The starting design was an antibody Fv modelled on the type II toxin-antitoxin system HicB family antitoxin of Conchiformibius steedae, where it sat against an acidic surface of strands, loops and helix.

Target sequence: MDTELNIMMHHPADYTISIKREVIEGELVFVARVAELPDLEDYGSDYREAYELICETIELSQAAFIQQDNIFPMPQKYTQAKPQAAQLDYALT

Starting design: VH: EVQLVESGGGLVQPGGSLRLSCAASGFTISDYNMHWVRQAPGKGLEWVASIWDSYGSTSYADSVKGRFTISADTSKNTAYLQMNSLRAEDTAVYYCARDLYRRLLLPGPMGYWGQGTLVTVSS VL: DIQMTQSPSSLSASVGDRVTITCRASQSVHRFLAWYQQKPGKAPKLLIYSATKLKSGVPSRFSGSRSGTDFTLTISSLQPEDFATYYCQQYLSYPLTFGQGTKVEIK

The predicted pose of the binder on its target:
């Protein structure tokens, strides 16, 4: 079950994506991050672009891993793990 | 302010060794992909090696595999290029570069560059 | 490996001219293409990334475009300070590869 899900490509929207407006080295950017892949980031000029770019990056990364028979992390909703309640408070602000 | 300062270049005989340093300031080196890019006199840019220290991942150009080693020391915020078995064709200015943004699983565009350090391999 | 073929190798133009430099990837690199400017004796400087995005602080006369595997750097009105060599570079995958460079000379 989990092995078959790791071989399958998953829609980027199934991943937990956060987007924050940040100033990095004097430039205002929107940083998209993926909870399942904390070292995967992308950067846009607004929230919409940041979302579109991280989704493209997830697709390309996933395709490359699958072609090499490497495991790409599954979306959290397929792992049966329960989210941490304390983290949810910060997500609502 | 982001700064990269290369050092360690010089004159070396074929078969010799040299270690280049890239001292970073204004950011934590382990947060970004770091690169070495070289340019032979009068020639174009050639990528040499990359490292992302948090994953311990490295990649090398075929022309330097087995001879060069890229590394980083987080406590000194410095990247290194150990060059062994040097050849005349390794003669170049060596630049250290950092990715523009933190995009750690994938390479990014090289947003910041040092001034370069010259390596000359000659008898 | 992905080869980047840049053309022309050099060009001469007058101040105020529109200058176009092209770069072709041997296979798709999607949007993961950068353009760099290098002046004599200086390190390269990032101009454009993600094929079309202008780095902060770069003059708006610089622009990038993509059509499939063909990429174009355009300088809409050449200025004296634009005398330099320009490189494209793909960053989709390792090994990272640069075009051969285009030297722009002011007539």
């Amino acid at each position: 079950m989990d092995t078959e899900l790791n071989i399958m490509m998953h829609h980027p929207a199934d991943y937990t994506i956060s987007i924050k407006r940040e100033v990095i080295e004097g430039e205002l950017v929107f940083v998209a991050r993926v909870a399942e892949l904390p070292d995967l980031e992308d950067y846009g000029s607004d929230y919409r672009e940041a979302y579109e770019l991280i989704c493209e990056t997830i697709e390309l990364s996933q395709a490359a891993f699958i072609q090499q028979d490497n495991i790409f992390p599954m979306p959290q909703k397929y792992t049966q793990a329960k989210p941490q309640a304390a983290q949810l408070d910060y997500a609502l602000t | 302010e982001v700064q990269l300062v290369e050092s360690g270049g010089g004159l070396v005989q074929p078969g010799g060794s040299l270690r280049l340093s890239c001292a970073a300031s204004g950011f934590t080196i382990s947060d970004y992909n770091m690169h070495w890019v070289r340019q032979a006199p009068g020639k174009g840019l050639e990528w040499v090696a990359s490292i992302w220290d948090s994953y311990g991942s490295t990649s090398y150009a075929d022309s330097v595999k087995g001879r060069f080693t890229i590394s980083a020391d987080t406590s000194k915020n410095t990247a290194y290029l150990q060059m062994n078995s040097l050849r005349a064709e390794d003669t170049a200015v060596y630049y250290c570069a950092r990715d523009l943004y933190r995009r750690l699983l994938l390479p990014g565009p090289m947003g910041y560059w040092g001034q370069g350090t010259l390596v000359t391999v000659s008898s | 490996d992905i080869q980047m073929t840049q053309s022309p190798s050099s060009l001469s133009a007058s101040v105020g001219d529109r200058v176009t430099i092209t770069c072709r990837a041997s296979q798709s690199v999607h949007r993961f293409l950068a353009w760099y400017q290098q002046k004599p004796g200086k390190a390269p400087k990032l101009l454009i990334y993600s094929a079309t995005k202008l780095k902060s602080g770069v003059p708006s006369r610089f622009s990038g475009s993509r059509s499939g595997t063909d990429f174009t750097l355009t300088i809409s009105s050449l200025q004296p300070e634009d005398f330099a060599t320009y490189y494209c570079q793909q960053y989709l995958s390792y090994p990272l590869t640069f075009g051969q460079g285009t030297k722009v000379e002011i007539k």

All structures and binding effects described here were model predictions, and experiments might show otherwise. Binder residues carry H: or L: for the heavy or light chain, target residues carry no prefix, and numbering is sequential along each chain.

CDR-H3 lay along the strands and loops. H:Arg98 and H:Tyr112 held Glu25, H:Tyr101 met Glu27, Val29 and Tyr43, and H:Arg102 paired with Asp39 and Glu41. The light chain covered the helical region, with L:His30 and L:Phe32 against Leu60, L:Arg31 bridging Asp42 and Glu56, and L:Lys53 paired with Glu49. Each trial edited the incumbent, the best design so far, and was compared with it.

Trial 1, H:Trp52Asp + H:Tyr101Asp + L:Ser56Thr, was predicted to impair binding. H:Asp101 still touched Tyr43 but lost the tyrosine's Glu27 hydrogen bond and Val29 packing. L:Thr56 gained a hydrogen bond to Glu27, while neither residue at H:52 made steady contact. The pose shifted, breaking salt bridges to Glu25 and Asp39. Added negative charge plausibly suited this acidic surface poorly.

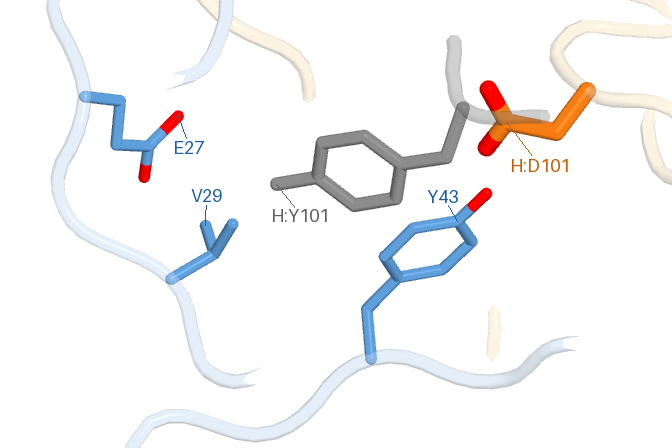
H:Tyr101Asp with Glu27, Val29 and Tyr43, showing the old side chain in gray, the new one in orange and target residues in blue. Dashes in these pictures mark polar contacts in a single prediction; the text follows the consensus of the predictions, so the two can differ.

With H:Trp52Asn + H:Tyr101Trp + H:Arg102Met in trial 2, predicted affinity fell sharply. Neutral methionine only grazed Glu41, whereas arginine had made two salt bridges and a backbone hydrogen bond to Tyr43. H:Trp101 kept only the Tyr43 packing, H:Asn52 found no steady partner, and the binder moved. The lost charge was a likely contributor, though it was not tested alone.

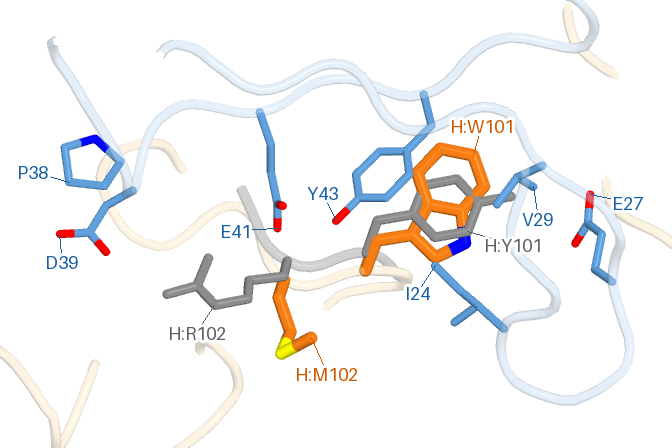
H:Arg102Met + H:Tyr101Trp with Glu27, Val29, Asp39, Glu41 and Tyr43.

In trial 3, L:His30Tyr left predicted affinity about the same. Either ring at this CDR-L1 position rested on Leu60, suggesting that both offered adequate packing surface. The incumbent stayed.

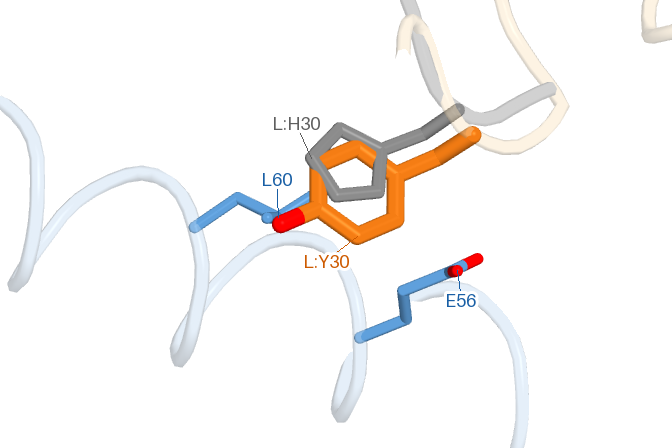
L:His30Tyr with Glu56 and Leu60.

H:Leu104Lys, in trial 4, also made little difference to predicted binding. Like the leucine, this CDR-H3 lysine lay against Asp39, and its charge yielded no salt bridge.

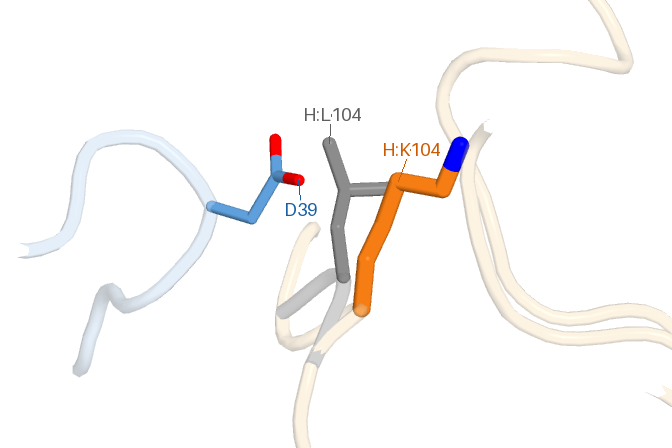
H:Leu104Lys with Asp39.

Trial 5 combined H:Arg102Asn + H:Arg103Pro + L:Phe32Ala and was predicted to impair binding severely. No reliable pose emerged, so the new contacts were unknown. The edits removed the charge facing Asp39 and Glu41 and a ring covering Leu60, while proline at the loosely engaged H:103 may have constrained the loop.

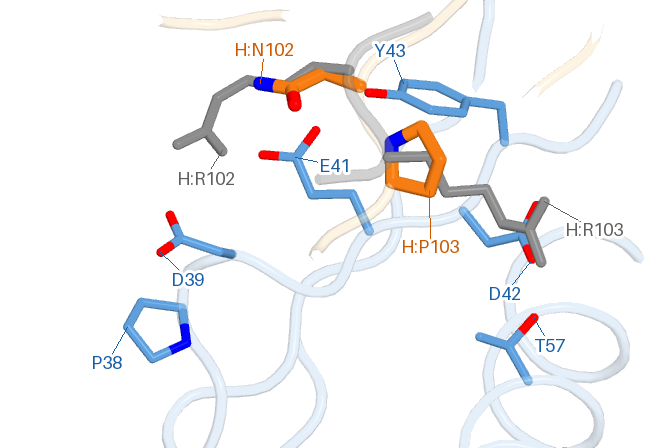
H:Arg102Asn + H:Arg103Pro, laid onto the earlier design's pose, with Asp39, Glu41, Asp42 and Tyr43.

For H:Arg102Ile + L:Arg31Asn + L:Tyr49Ala in trial 6, predicted affinity again fell steeply, and the binder could not be placed with confidence. The two arginines had paired with four acidic residues, and L:Arg31 had also contacted Leu53 and Thr57. Their loss probably mattered more than that of framework L:Tyr49, which had only brushed Glu27.

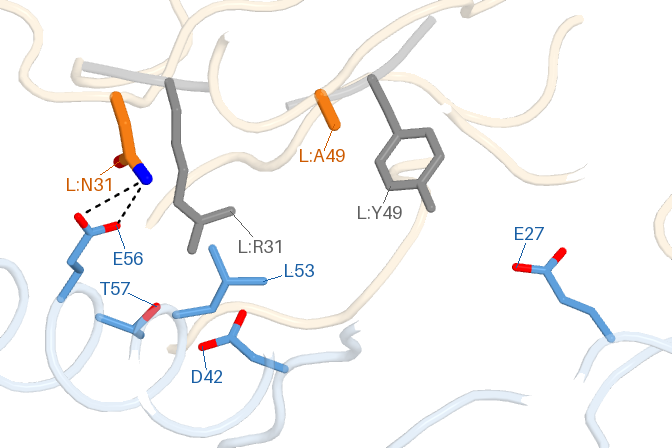
L:Arg31Asn + L:Tyr49Ala with Glu27, Asp42, Leu53, Glu56 and Thr57.

Trial 7, H:Tyr55Trp + H:Leu105Ile + H:Tyr112Trp, left predicted binding essentially unchanged. In CDR-H2, H:Trp55 gained a hydrogen bond to Asp39. H:Ile105 kept Leu40 and exchanged Asp39 for Phe65, while H:Trp112 retained the hydrogen bond to Glu25 without the packing. Gains and losses may have cancelled, and none of the edits was kept.

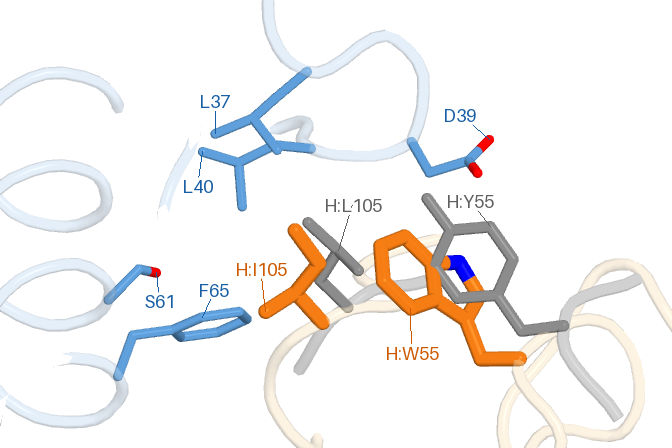
H:Leu105Ile + H:Tyr55Trp with Leu37, Asp39, Leu40 and Phe65.

In trial 8, H:Tyr112Asn + L:Tyr49Arg + L:Ser56Asp lowered predicted affinity. The short asparagine lost Glu25, L:Arg49 only skimmed Tyr43, and L:Asp56 placed a carboxylate near Glu27, where repulsion was likely. The pose shifted, gaining contacts on the helix but losing hydrogen bonds from H:Tyr101 and H:Arg102.

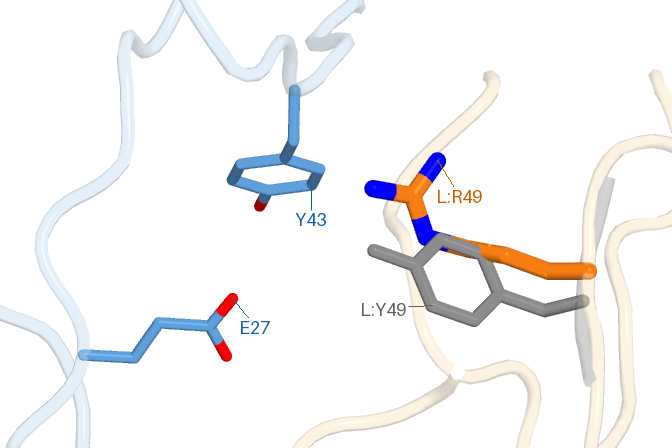
L:Tyr49Arg with Glu27 and Tyr43.

Trial 9 introduced H:Tyr112Arg, and predicted affinity held steady. A salt bridge to Glu25 replaced the tyrosine's hydrogen bond and packing, apparently an even exchange at a carboxylate already paired with H:Arg98. The starting design remained the incumbent.

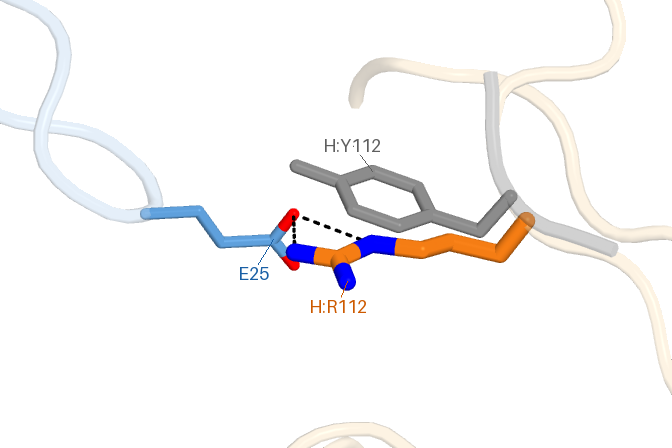
H:Tyr112Arg with Glu25.

Trial 10, H:Leu100Lys + H:Leu106Phe + H:Gly111Ala, was predicted to improve binding, and all three CDR-H3 edits were carried forward. Both leucines had made only marginal contact. H:Lys100 now formed a salt bridge with Glu27, and the larger H:Phe106 packed against Leu40 and Ser61. H:Ala111, like the glycine, made no steady contact. Charge pairing and fuller packing could each have helped, but their contributions were not separated.

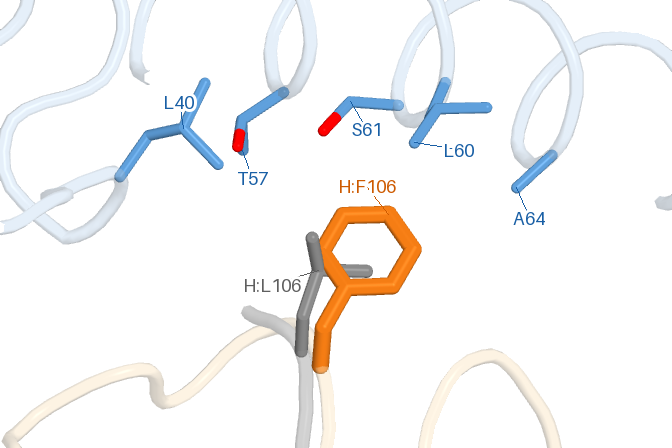
H:Leu106Phe with Leu40, Thr57, Leu60, Ser61 and Ala64.

With H:Arg98Lys in trial 11, predicted affinity fell. The salt bridge from this position at the base of CDR-H3 to Glu25 survived, and H:Arg103 gained one to Asp42, so the contacts did not explain the result. Arginine's broader guanidinium group may have offered better geometry.

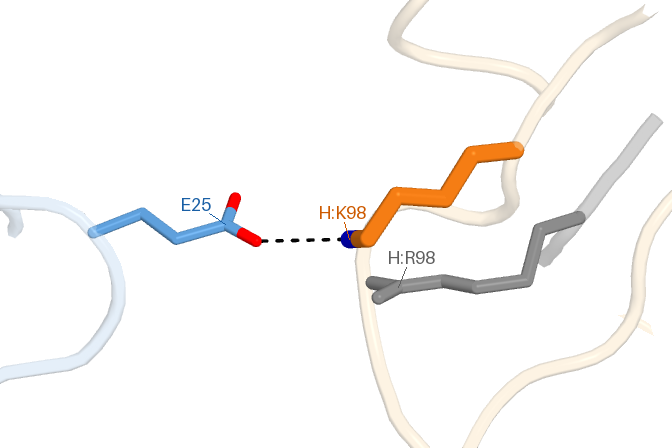
H:Arg98Lys with Glu25.

With H:Arg103Gly in trial 12, predicted affinity rose, giving a new incumbent. The arginine had only grazed Glu41, Tyr43 and Thr57, and glycine made no steady contact, but their neighbours rearranged. H:Tyr101 exchanged Val29 for Ile24. H:Arg102 gained packing on Glu41 and a hydrogen bond to the Pro38 backbone while losing its bond to Tyr43. A hydrogen bond that H:Tyr55 had by then formed with Asp39 also disappeared. Removing a bulky side chain or freeing the backbone may have let the loop settle better.

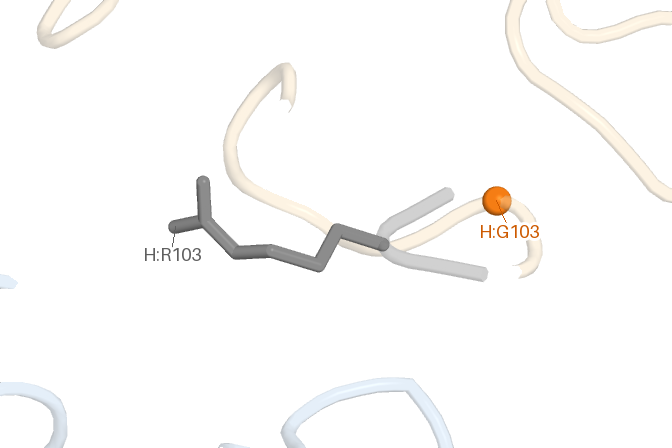
H:Arg103Gly, with the old binder laid onto the new pose and no target residue near enough to draw.

L:Lys53Tyr, in trial 13, was predicted to impair binding greatly. This CDR-L2 lysine had paired with Glu49 and, in the incumbent, also bonded to the Tyr43 backbone. Tyrosine instead packed against and hydrogen-bonded to Glu52. The pose moved, and H:Arg102 lost its newly gained contacts, suggesting that the lysine had helped position the whole Fv.

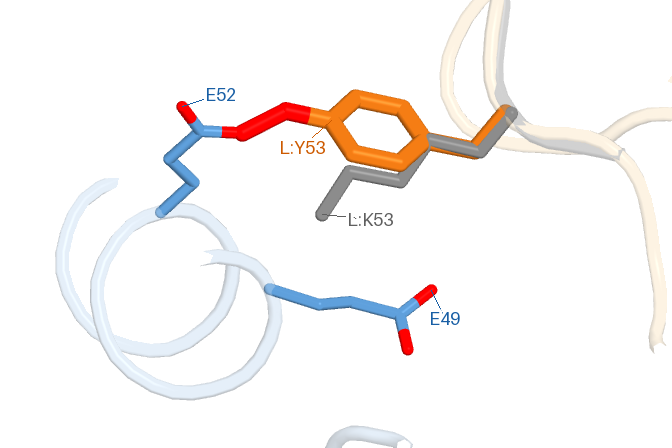
L:Lys53Tyr with Glu49 and Glu52, the old binder laid onto the new pose.

Trial 14 combined H:Tyr55Leu + H:Tyr101Phe + H:Leu104Ile, and predicted affinity fell. H:Leu55 scarcely reached Asp39, on which the tyrosine had rested. H:Phe101 kept Tyr43 but moved from Ile24 to Val29. H:Leu104 had come to lie against Glu41 and Tyr43, and isoleucine retained only Glu41. Several small packing losses may have added up.

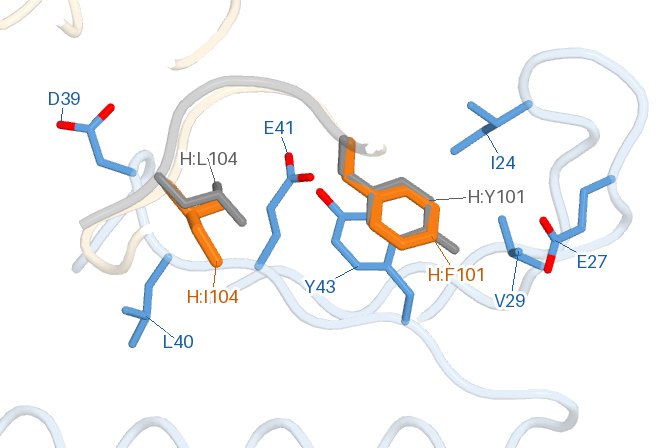
H:Leu104Ile + H:Tyr101Phe with Ile24, Val29, Glu41 and Tyr43.

In trial 15, H:Tyr101Asp alone caused a large fall in predicted affinity and left no dependable pose. The edit removed the ring that had covered Ile24 and Tyr43 and probably brought a negative charge near Glu27. Either effect could have contributed.

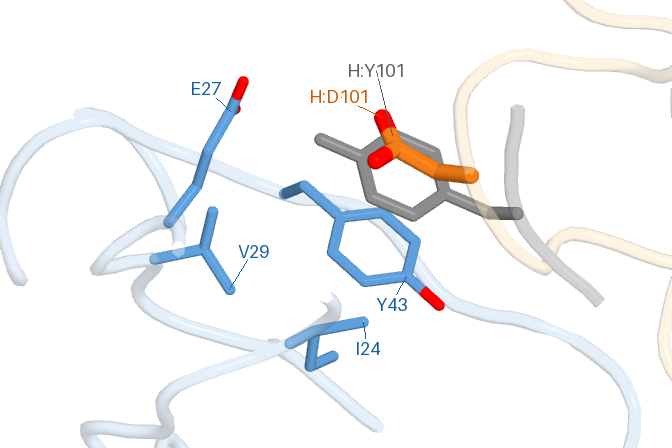
H:Tyr101Asp with Ile24, Glu27, Val29 and Tyr43.

Trial 16, H:Tyr112Trp, had no appreciable effect on predicted binding and was not kept. Tryptophan preserved the Glu25 hydrogen bond, though not the packing, consistent with this position accepting various long hydrogen-bond donors.

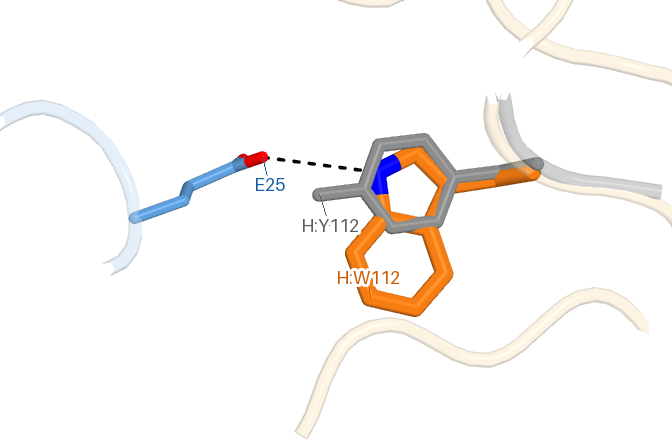
H:Tyr112Trp with Glu25.

The best design overall came from trial 12 and carried H:Leu100Lys + H:Arg103Gly + H:Leu106Phe + H:Gly111Ala. Its predicted binding was far better than that of the starting design, and its interface was modelled with confidence.

Final design: VH: EVQLVESGGGLVQPGGSLRLSCAASGFTISDYNMHWVRQAPGKGLEWVASIWDSYGSTSYADSVKGRFTISADTSKNTAYLQMNSLRAEDTAVYYCARDKYRGLLFPGPMAYWGQGTLVTVSS VL: DIQMTQSPSSLSASVGDRVTITCRASQSVHRFLAWYQQKPGKAPKLLIYSATKLKSGVPSRFSGSRSGTDFTLTISSLQPEDFATYYCQQYLSYPLTFGQGTKVEIK

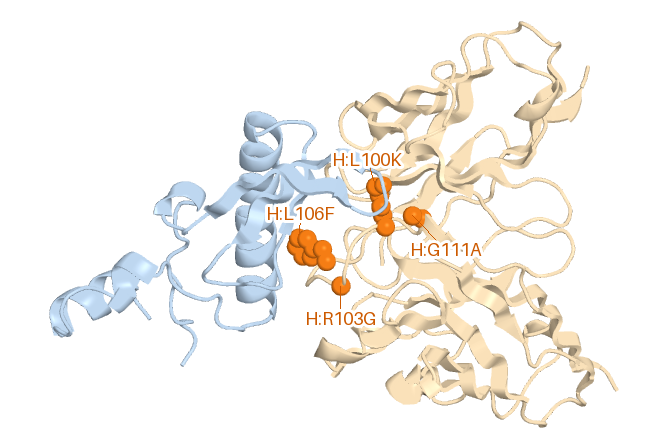
The whole final complex, with the target pale blue, the binder pale orange and side chains that differ from the start as orange spheres.

Overall, the predictions favored positive side chains placed to meet particular carboxylates: H:Arg98 at Glu25, H:Lys100 at Glu27, H:Arg102 at Glu41, L:Arg31 at Asp42 and Glu56, and L:Lys53 at Glu49. Single edits supported arginine at H:98 and lysine at L:53, while evidence for the others came from contacts and combined edits. Charge alone was insufficient, since lysine added nothing at H:104 and glycine outperformed arginine at H:103.

Around those pairs, the predictions favored tyrosine at H:101 against Ile24 and Tyr43, hydrophobic side chains at H:105 and H:106 toward Leu40, Leu60 and Phe65, and rings at L:30 and L:32 over Leu60. Tyrosine, tryptophan and arginine served about equally at H:112. The changes to avoid were aspartate near Glu27, neutral replacements for the salt-bridging residues and, less certainly, substitutions that thinned the packing on Asp39 and Tyr43.